# Nanobody variants against a DUF2635 domain-containing protein

Target, a DUF2635 domain-containing protein: MFIISKRRVILPSSDGTKAHTVPRDYVGEIPDWAADTDYFRALVADGKIGVPESRKDKDTQETAEKPVKVRRGDKTTEE

Starting nanobody, numbered sequentially along the chain: QLQLVESGGGLVQPGGSLRLSCAASGFTVYDYYMAWVRQPHGKGLEYIATILDDDDQVWYSDSVKGRFTISRDNAKNTLYLQMNSLKPEDTAMYYCARLNLENDYLTIEYKGQGTQVTVSS

Folding the sequences together gives this model.
Amino acid sequence: MFIISKRRVILPSSDGTKAHTVPRDYVGEIPDWAADTDYFRALVADGKIGVPESRKDKDTQETAEKPVKVRRGDKTTEE
Amino acid sequence: QLQLVESGGGLVQPGGSLRLSCAASGFTVYDYYMAWVRQPHGKGLEYIATILDDDDQVWYSDSVKGRFTISRDNAKNTLYLQMNSLKPEDTAMYYCARLNLENDYLTIEYKGQGTQVTVSS
Repeated sequence: MFIISKRRVILPSSDGTKAHTVPRDYVGEIPDWAADTDYFRALVADGKIGVPESRKDKDTQETAEKPVKVRRGDKTTEE
Repeated sequence: QLQLVESGGGLVQPGGSLRLSCAASGFTVYDYYMAWVRQPHGKGLEYIATILDDDDQVWYSDSVKGRFTISRDNAKNTLYLQMNSLKPEDTAMYYCARLNLENDYLTIEYKGQGTQVTVSS
């Protein structure tokens, strides 16, 4: 699954025995097992991880609405 | 030396609550991935609650989500597990663990002796 994340996050598997580390400022793929979890879906719903809509709608570009995306948690000053 | 000491287990009726404590020495719990794991008699270990990051990234297994809460107190260097709405299937030995994350796997680096939780009428 293709994602955008401004912050470092760790994505556990559904049984908690694996975890995928997403570095800060990451744009790219993650394993399907890390994305197919309620934990990941909650991060998307909270705006902490961005999931681009479709590559078909924008061979280069954005979907219609972009302002809604990962934003500062209280740790936006993290380096 | 490194030590993890769990306490707070006991016998409790279904629907009851317990709070487990894990006192750590020799390292700072805030600096590490910390978890509660449990082992029902004659079965393997189950990861049930894990603190994944400084920023409130906490994972719970589906079997305990909504009923159990992991937390830590940095001033006391102690990890906690609040267990509410306990069920007989929660009966197990409960261990506090320090985890390592490498190659996408969370492995137990250290765990304590455990504290028994028994939920029975």

All structures and binding changes described here were predicted by a computational model, and none was measured.

Design 1. Trp59Ser ranked lower than the starting nanobody. The binder's tryptophan had rested against target Pro12, Asp15, Gly16 and Tyr39, whereas the serine variant could not be placed on the target with confidence. Serine is much too small to cover the same surface as an indole ring, which probably explains the loss.

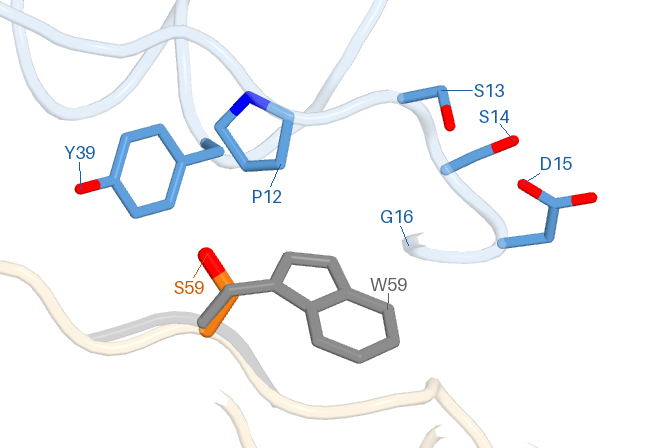
Trp59Ser laid onto the earlier pose, with the old side chain gray, the new one orange, and target residues including Pro12 and Tyr39 blue. Throughout, dashed lines are the polar contacts of just the one model drawn; the text follows the consensus of the predictions, so the two can differ.

Design 2. Tyr33Phe + Leu52Phe + Asp53Gly + Leu106Gln was predicted to diminish binding greatly relative to the start. Binder Tyr33 had hydrogen-bonded to target Arg8 and Asp53 had formed a salt bridge with it, using groups that phenylalanine and glycine lack. The binder's Leu52 had met target Ile10, Pro12 and Tyr39, and its Leu106 had met Thr17 and Ala19. No reliable pose emerged, and the effects of the substitutions could not be separated.

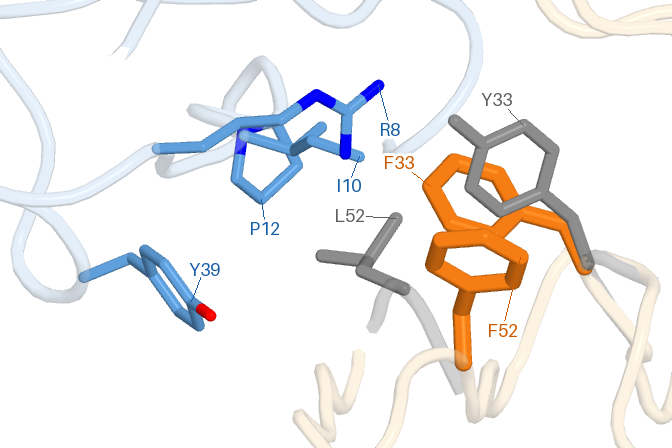
Leu52Phe and Tyr33Phe on the earlier pose, beside target Arg8, Ile10, Pro12 and Tyr39.

Design 3. Asp53Glu + Gln57Trp + Val58Trp + Trp59Leu ranked far lower than the start. Glutamate kept the charge that had paired with target Arg8, but binder position 57 lost the amide suited to hydrogen bonding with the backbone of target Ile10. Position 58, previously just grazing target Tyr39, became much bulkier, while position 59 lost its ring. Any of these could have contributed, and the variant's placement was uncertain.

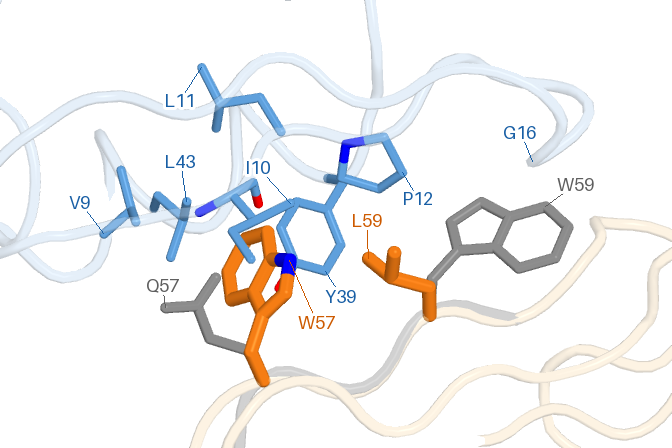
Gln57Trp and Trp59Leu on the earlier pose, near target Val9, Ile10, Pro12 and Tyr39.

Design 4. Leu52Phe alone was predicted to boost binding and became the running best. The ring kept leucine's contacts with target Ile10 and Pro12, though not with Tyr39. Elsewhere, binder Leu106 gained packing against target Thr17 and Lys18, while binder Tyr33 and Leu101 lost theirs against target Ile10. A flat aromatic side chain may fit this nonpolar patch better, although the mixed gains and losses left the cause unsettled.

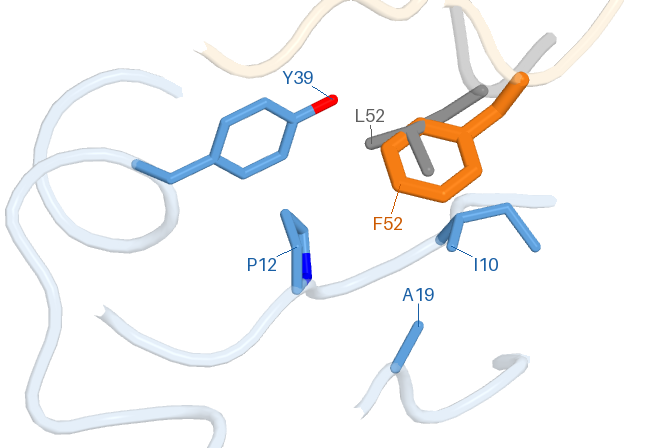
Leu52Phe with target Ile10, Pro12, Ala19 and Tyr39.

Design 5. With Gln57Ser + Trp59Gln + Asp104Val + Leu106Ile, the design ranked far lower than the running best and had no dependable pose. Binder Gln57 had hydrogen-bonded to target Ile10, and binder Asp104 to target His20. Serine may be too short for the former bond, and valine has no polar side chain for the latter. The ring covering target Pro12 also disappeared, and the side chain beside target Thr17 to Ala19 changed shape.

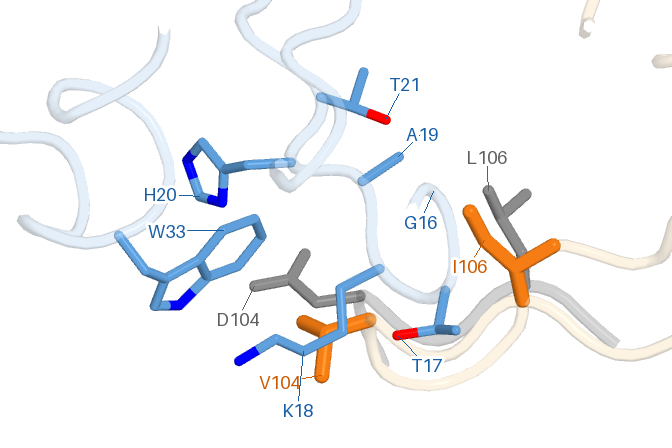
Asp104Val and Leu106Ile on the earlier pose, near target Thr17, Ala19, His20 and Trp33.

Design 6. Tyr33His + Asp54Gly + Asp55Gly + Leu106Phe ranked higher, and all four substitutions joined Phe52 in the running best. Binder position 33 lost its hydrogen bond to target Arg8, positions 54 and 55 still made no consistent contact, and Phe106 kept leucine's partners. New hydrogen bonds linked binder Gln57 and the Val58 backbone to target Tyr39, and binder Trp59 to the backbone of target Ser14. Binder Asp62 also no longer sat near the like-charged target Asp38. The glycines may have let the loop settle more comfortably, but no substitution here was isolated.

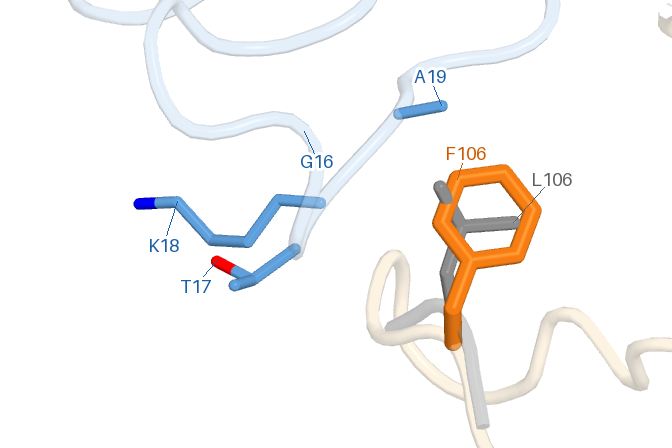
Leu106Phe beside target Gly16, Thr17, Lys18 and Ala19.

Design 7. Asp56Ile + Tyr105Arg + Phe106Leu was predicted to boost binding and was carried forward as the running best. Binder Ile56 brushed target Lys75, where aspartate had lacked a steady partner. Arg105 only skimmed target Thr17 and Lys18, whereas tyrosine had leaned on that lysine, and the restored Leu106 kept the same contacts. Binder Tyr47 gained packing against target Gly16, while the hydrogen bond to target Ser14 disappeared. These small changes did not clearly explain the gain.

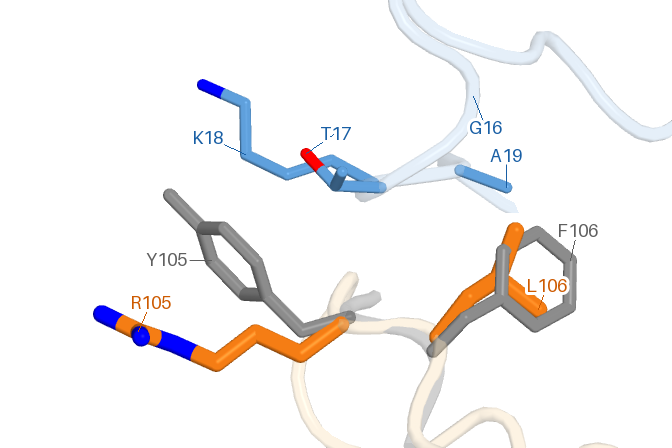
Phe106Leu and Tyr105Arg near target Gly16 to Ala19, with the old binder laid onto the new pose.

Design 8. Asp104Leu ranked lower than the running best. The binder's backbone still hydrogen-bonded to that of target Ala19, and leucine still touched target His20. However, the hydrogen bond to His20 was gone, along with packing against target Ala19 and Trp33. Leucine branches much as aspartate does, so the comparison suggests that this site favors a compact polar group over added hydrocarbon.

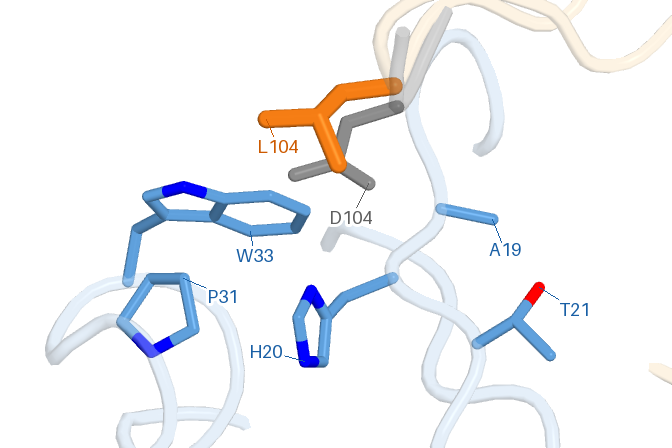
Asp104Leu with target Ala19, His20 and Trp33.

Design 9. For Phe52Val + Ile56Lys + Val58Glu + Asp104Ile, predicted binding diminished sharply. No trustworthy pose was obtained, so only the old contacts offered clues. Valine has less reach than phenylalanine toward target Ile10 and Pro12, and isoleucine cannot reproduce aspartate's hydrogen bond to target His20. The new charges, at binder positions previously near target Lys75 and Thr77, may also have mattered.

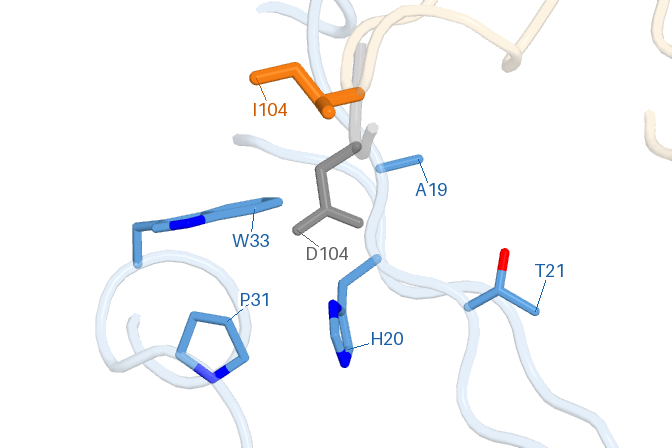
Asp104Ile on the earlier pose, beside target Ala19, His20 and Trp33.

Design 10. Trp59Arg ranked far lower than the running best. Arginine retained contact with target Pro12 and Gly16 and a hydrogen bond to the Ser13 backbone, and it reached Ser14, but it lost Asp15 and Tyr39. The pose shifted, and despite some new packing elsewhere, binder Tyr47 came away from target Gly16 and Thr17. A long, flexible, charged side chain was apparently a poor stand-in for a rigid ring.

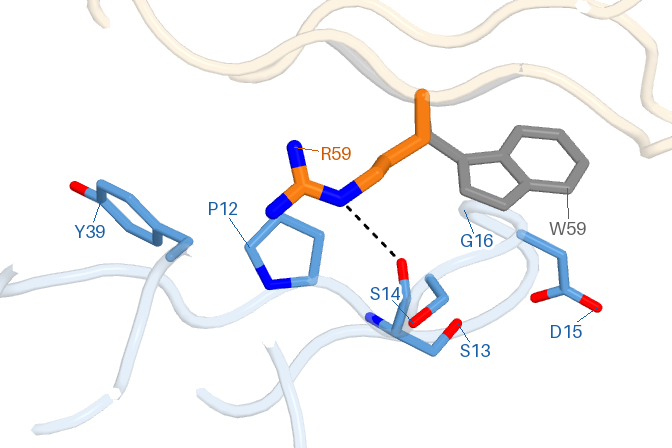
Trp59Arg near target Pro12 to Gly16 and Tyr39, with the old binder laid onto the new pose.

Design 11. Asp53Lys + Asp104Ser + Leu106Ile was predicted to diminish binding severely. Lysine put a positive charge where the binder had formed a salt bridge with target Arg8, plausibly turning attraction into repulsion. Serine shortened the side chain that had reached target His20 and Trp33, and isoleucine moved a branch closer to the binder backbone beside target Thr17. Without a reliable pose, these explanations remained tentative.

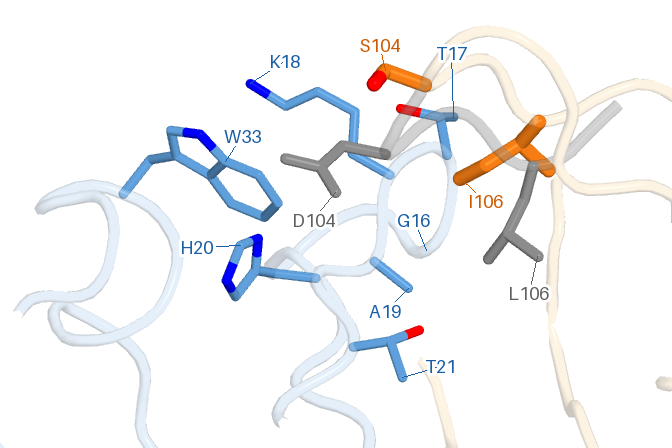
Asp104Ser and Leu106Ile on the earlier pose, with target Thr17, Ala19, His20 and Trp33.

Design 12. Ile51Ala left the ranking essentially unchanged and was not kept. Neither side chain made a lasting contact with the target, which probably explains why trimming it mattered so little. Although it is next to binder Phe52 in sequence, adjacent side chains often point in different directions.

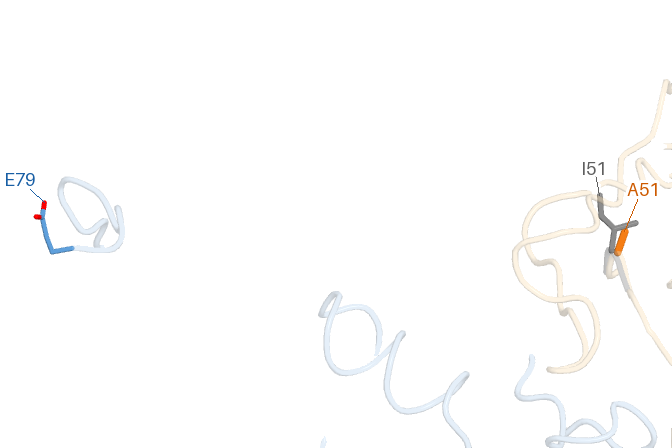
Ile51Ala shown with target Glu79.

Design 13. Trp59Gln ranked far lower than the running best. Glutamine preserved the hydrogen bond to the backbone of target Ser13 and the contact with Pro12, but no longer covered Asp15, Gly16 or Tyr39. As with arginine, binder Tyr47 lost its packing, and binder Gln57 exchanged packing against target Val9 for Tyr39. The hydrogen bond thus seemed insufficient without tryptophan's broad surface, which may also support neighboring contacts.

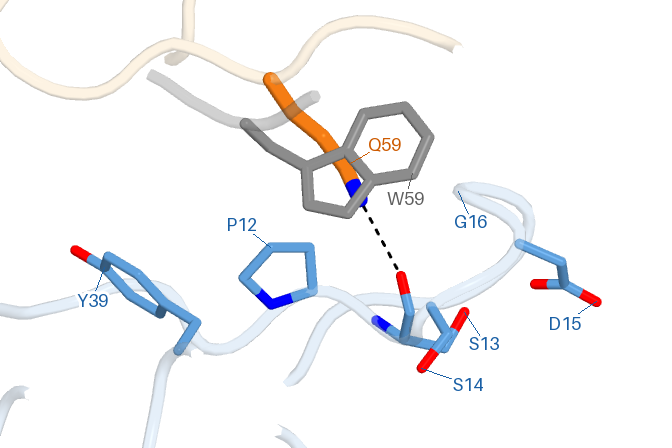
Trp59Gln with target Pro12, Ser13, Asp15, Gly16 and Tyr39.

Design 14. Together, Asp53Tyr + Ile56Thr + Val58Asn + Leu101Ile were predicted to diminish binding greatly. The salt bridge to target Arg8 vanished, as did the backbone hydrogen bond from binder position 58 to target Tyr39. In a shifted pose, binder Gln57 left target Val9 and Ile10 to lie against Tyr39 and Leu43. Binder Ile101 added contact with target Ile10, apparently too little to offset the disruption.

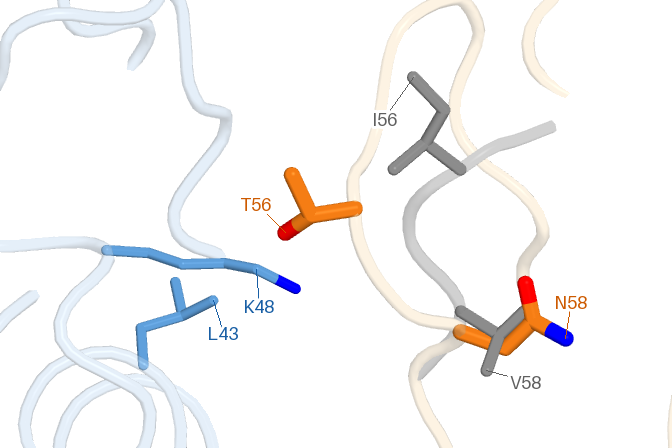
Ile56Thr and Val58Asn with target Leu43 and Lys48, the old binder laid onto the new pose.

Design 15. Phe52Val + Asp53Tyr + Gln57Ile ranked far lower than the running best, and its orientation on the target was unresolved. The original residues had all engaged the target stretch from Arg8 to Pro12. Removing an aromatic ring, a negative charge and a hydrogen-bonding amide together probably undermined that whole region, though their individual shares were unknown.

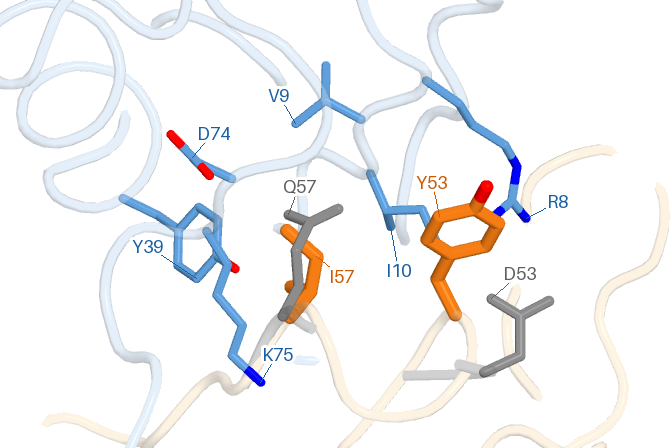
Gln57Ile and Asp53Tyr on the earlier pose, near target Arg8, Val9, Ile10 and Tyr39.

Design 16. With Ile56Val + Val58Leu + Trp59Gln + Leu101Val, predicted binding diminished steeply. Binder Gln59 retained only target Pro12, and Leu58 lacked valine's backbone hydrogen bond to target Tyr39. Binder Val56 made only glancing contact, while Val101 still met target Ala19. Because Trp59Gln alone had caused a large drop in design 13, it could account for much of this one.

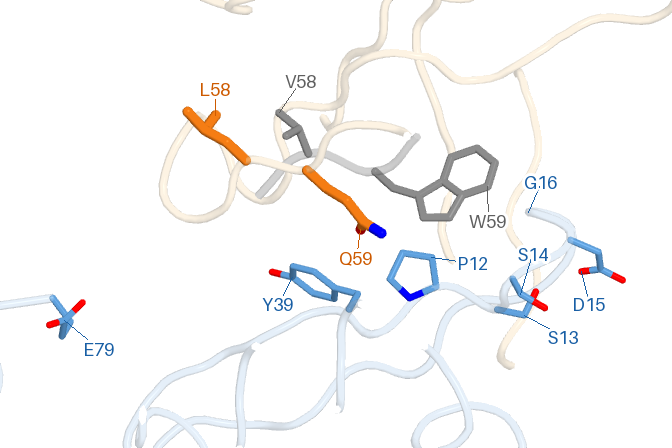
Trp59Gln and Val58Leu with target Pro12 to Gly16 and Tyr39.

Design 17. Gly55Arg + Ile56Val + Gln57Leu + Asp104Ile ranked far lower than the running best and yielded no convincing pose. Binder positions 55 and 56 had made little or no contact. By contrast, Gln57 had hydrogen-bonded to target Ile10 and Tyr39, and Asp104 to target His20. Replacing these polar side chains with hydrocarbons was a plausible cause, although losing glycine's flexibility could have contributed.

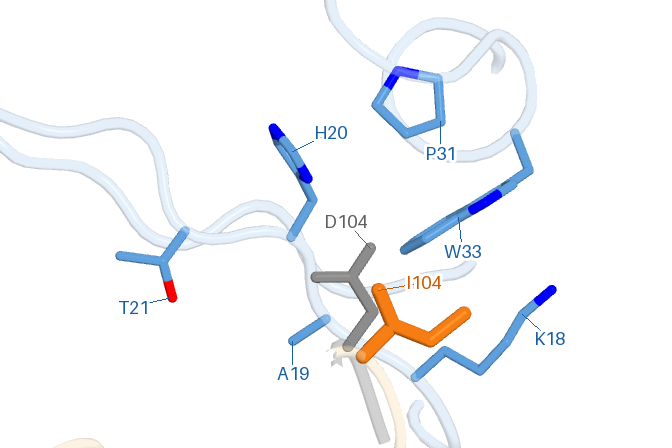
Asp104Ile near target Lys18, Ala19, His20 and Trp33.

Design 18. Asp53Gln + Gly55Gln + Ile56Asp + Leu106Thr was predicted to diminish binding by a wide margin. The binder changed pose, and its neutral Gln53 lost the salt bridge to target Arg8, with little contact from Gln55 and nothing steady from Asp56. Binder Thr106 stayed against target Thr17 and added a hydrogen bond to the Gly16 backbone, but no longer reached Lys18 or Ala19. The new bond seemingly could not make up for the combined losses.

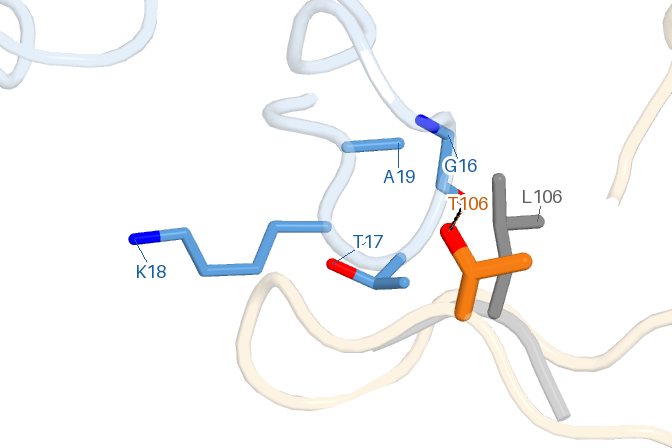
Leu106Thr beside target Gly16, Thr17, Lys18 and Ala19.

Design 19. Leu106Tyr ranked lower than the running best. Tyrosine spread across target Gly16 to Ala19, but the hydrogen bond between the binder's backbone and that of target Thr17 was lost. Phenylalanine had preserved that bond in design 6, so an aromatic ring was not necessarily the problem. Accommodating the extra hydroxyl may have disturbed the backbone pairing.

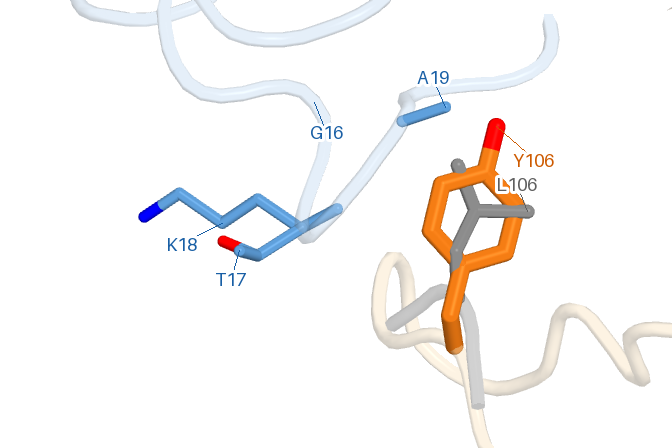
Leu106Tyr with target Gly16, Thr17, Lys18 and Ala19.

Design 7 was the best overall and ranked far higher than the start. It carried Tyr33His + Leu52Phe + Asp54Gly + Asp55Gly + Asp56Ile + Tyr105Arg, and its interface was predicted with confidence.

Final nanobody: QLQLVESGGGLVQPGGSLRLSCAASGFTVYDYHMAWVRQPHGKGLEYIATIFDGGIQVWYSDSVKGRFTISRDNAKNTLYLQMNSLKPEDTAMYYCARLNLENDRLTIEYKGQGTQVTVSS

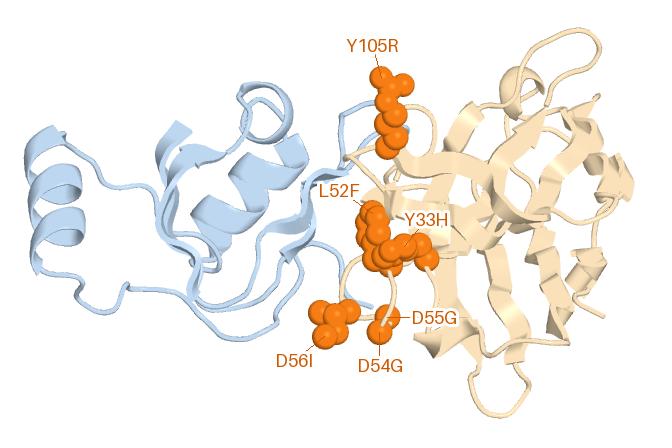
The final complex, with the target pale blue, the binder pale orange and side chains that differ from the start as orange spheres.

For this target, the predictions favor a binder with aromatic side chains around target Pro12. The clearest preference is for tryptophan at binder position 59, spanning target Pro12, Asp15, Gly16 and Tyr39, since serine, arginine and glutamine each ranked lower. At position 52, phenylalanine is favored over leucine against target Ile10 and Pro12. Binder Tyr47 and Leu101 extend the packing to target Gly16, Thr17 and Ala19.

Around this core, the predictions favor matched polar groups and intact backbone pairing. Binder position 104 suits aspartate, which hydrogen-bonds to target His20 while its backbone pairs with target Ala19. Position 106 suits a nonpolar residue such as leucine that preserves the backbone bond to target Thr17. An acid at 53 facing target Arg8, glutamine at 57 linking target Ile10 and Tyr39, and valine at 58 also appear favored, though these were changed only alongside other positions.

Binder positions 33, 51, 54 to 56 and 105 appear to allow more variation. The predictions argue against giving up the ring at 59, removing the charge at 53, swapping hydrogen-bonding side chains for hydrophobic ones, or adding bulk at the cost of a backbone hydrogen bond.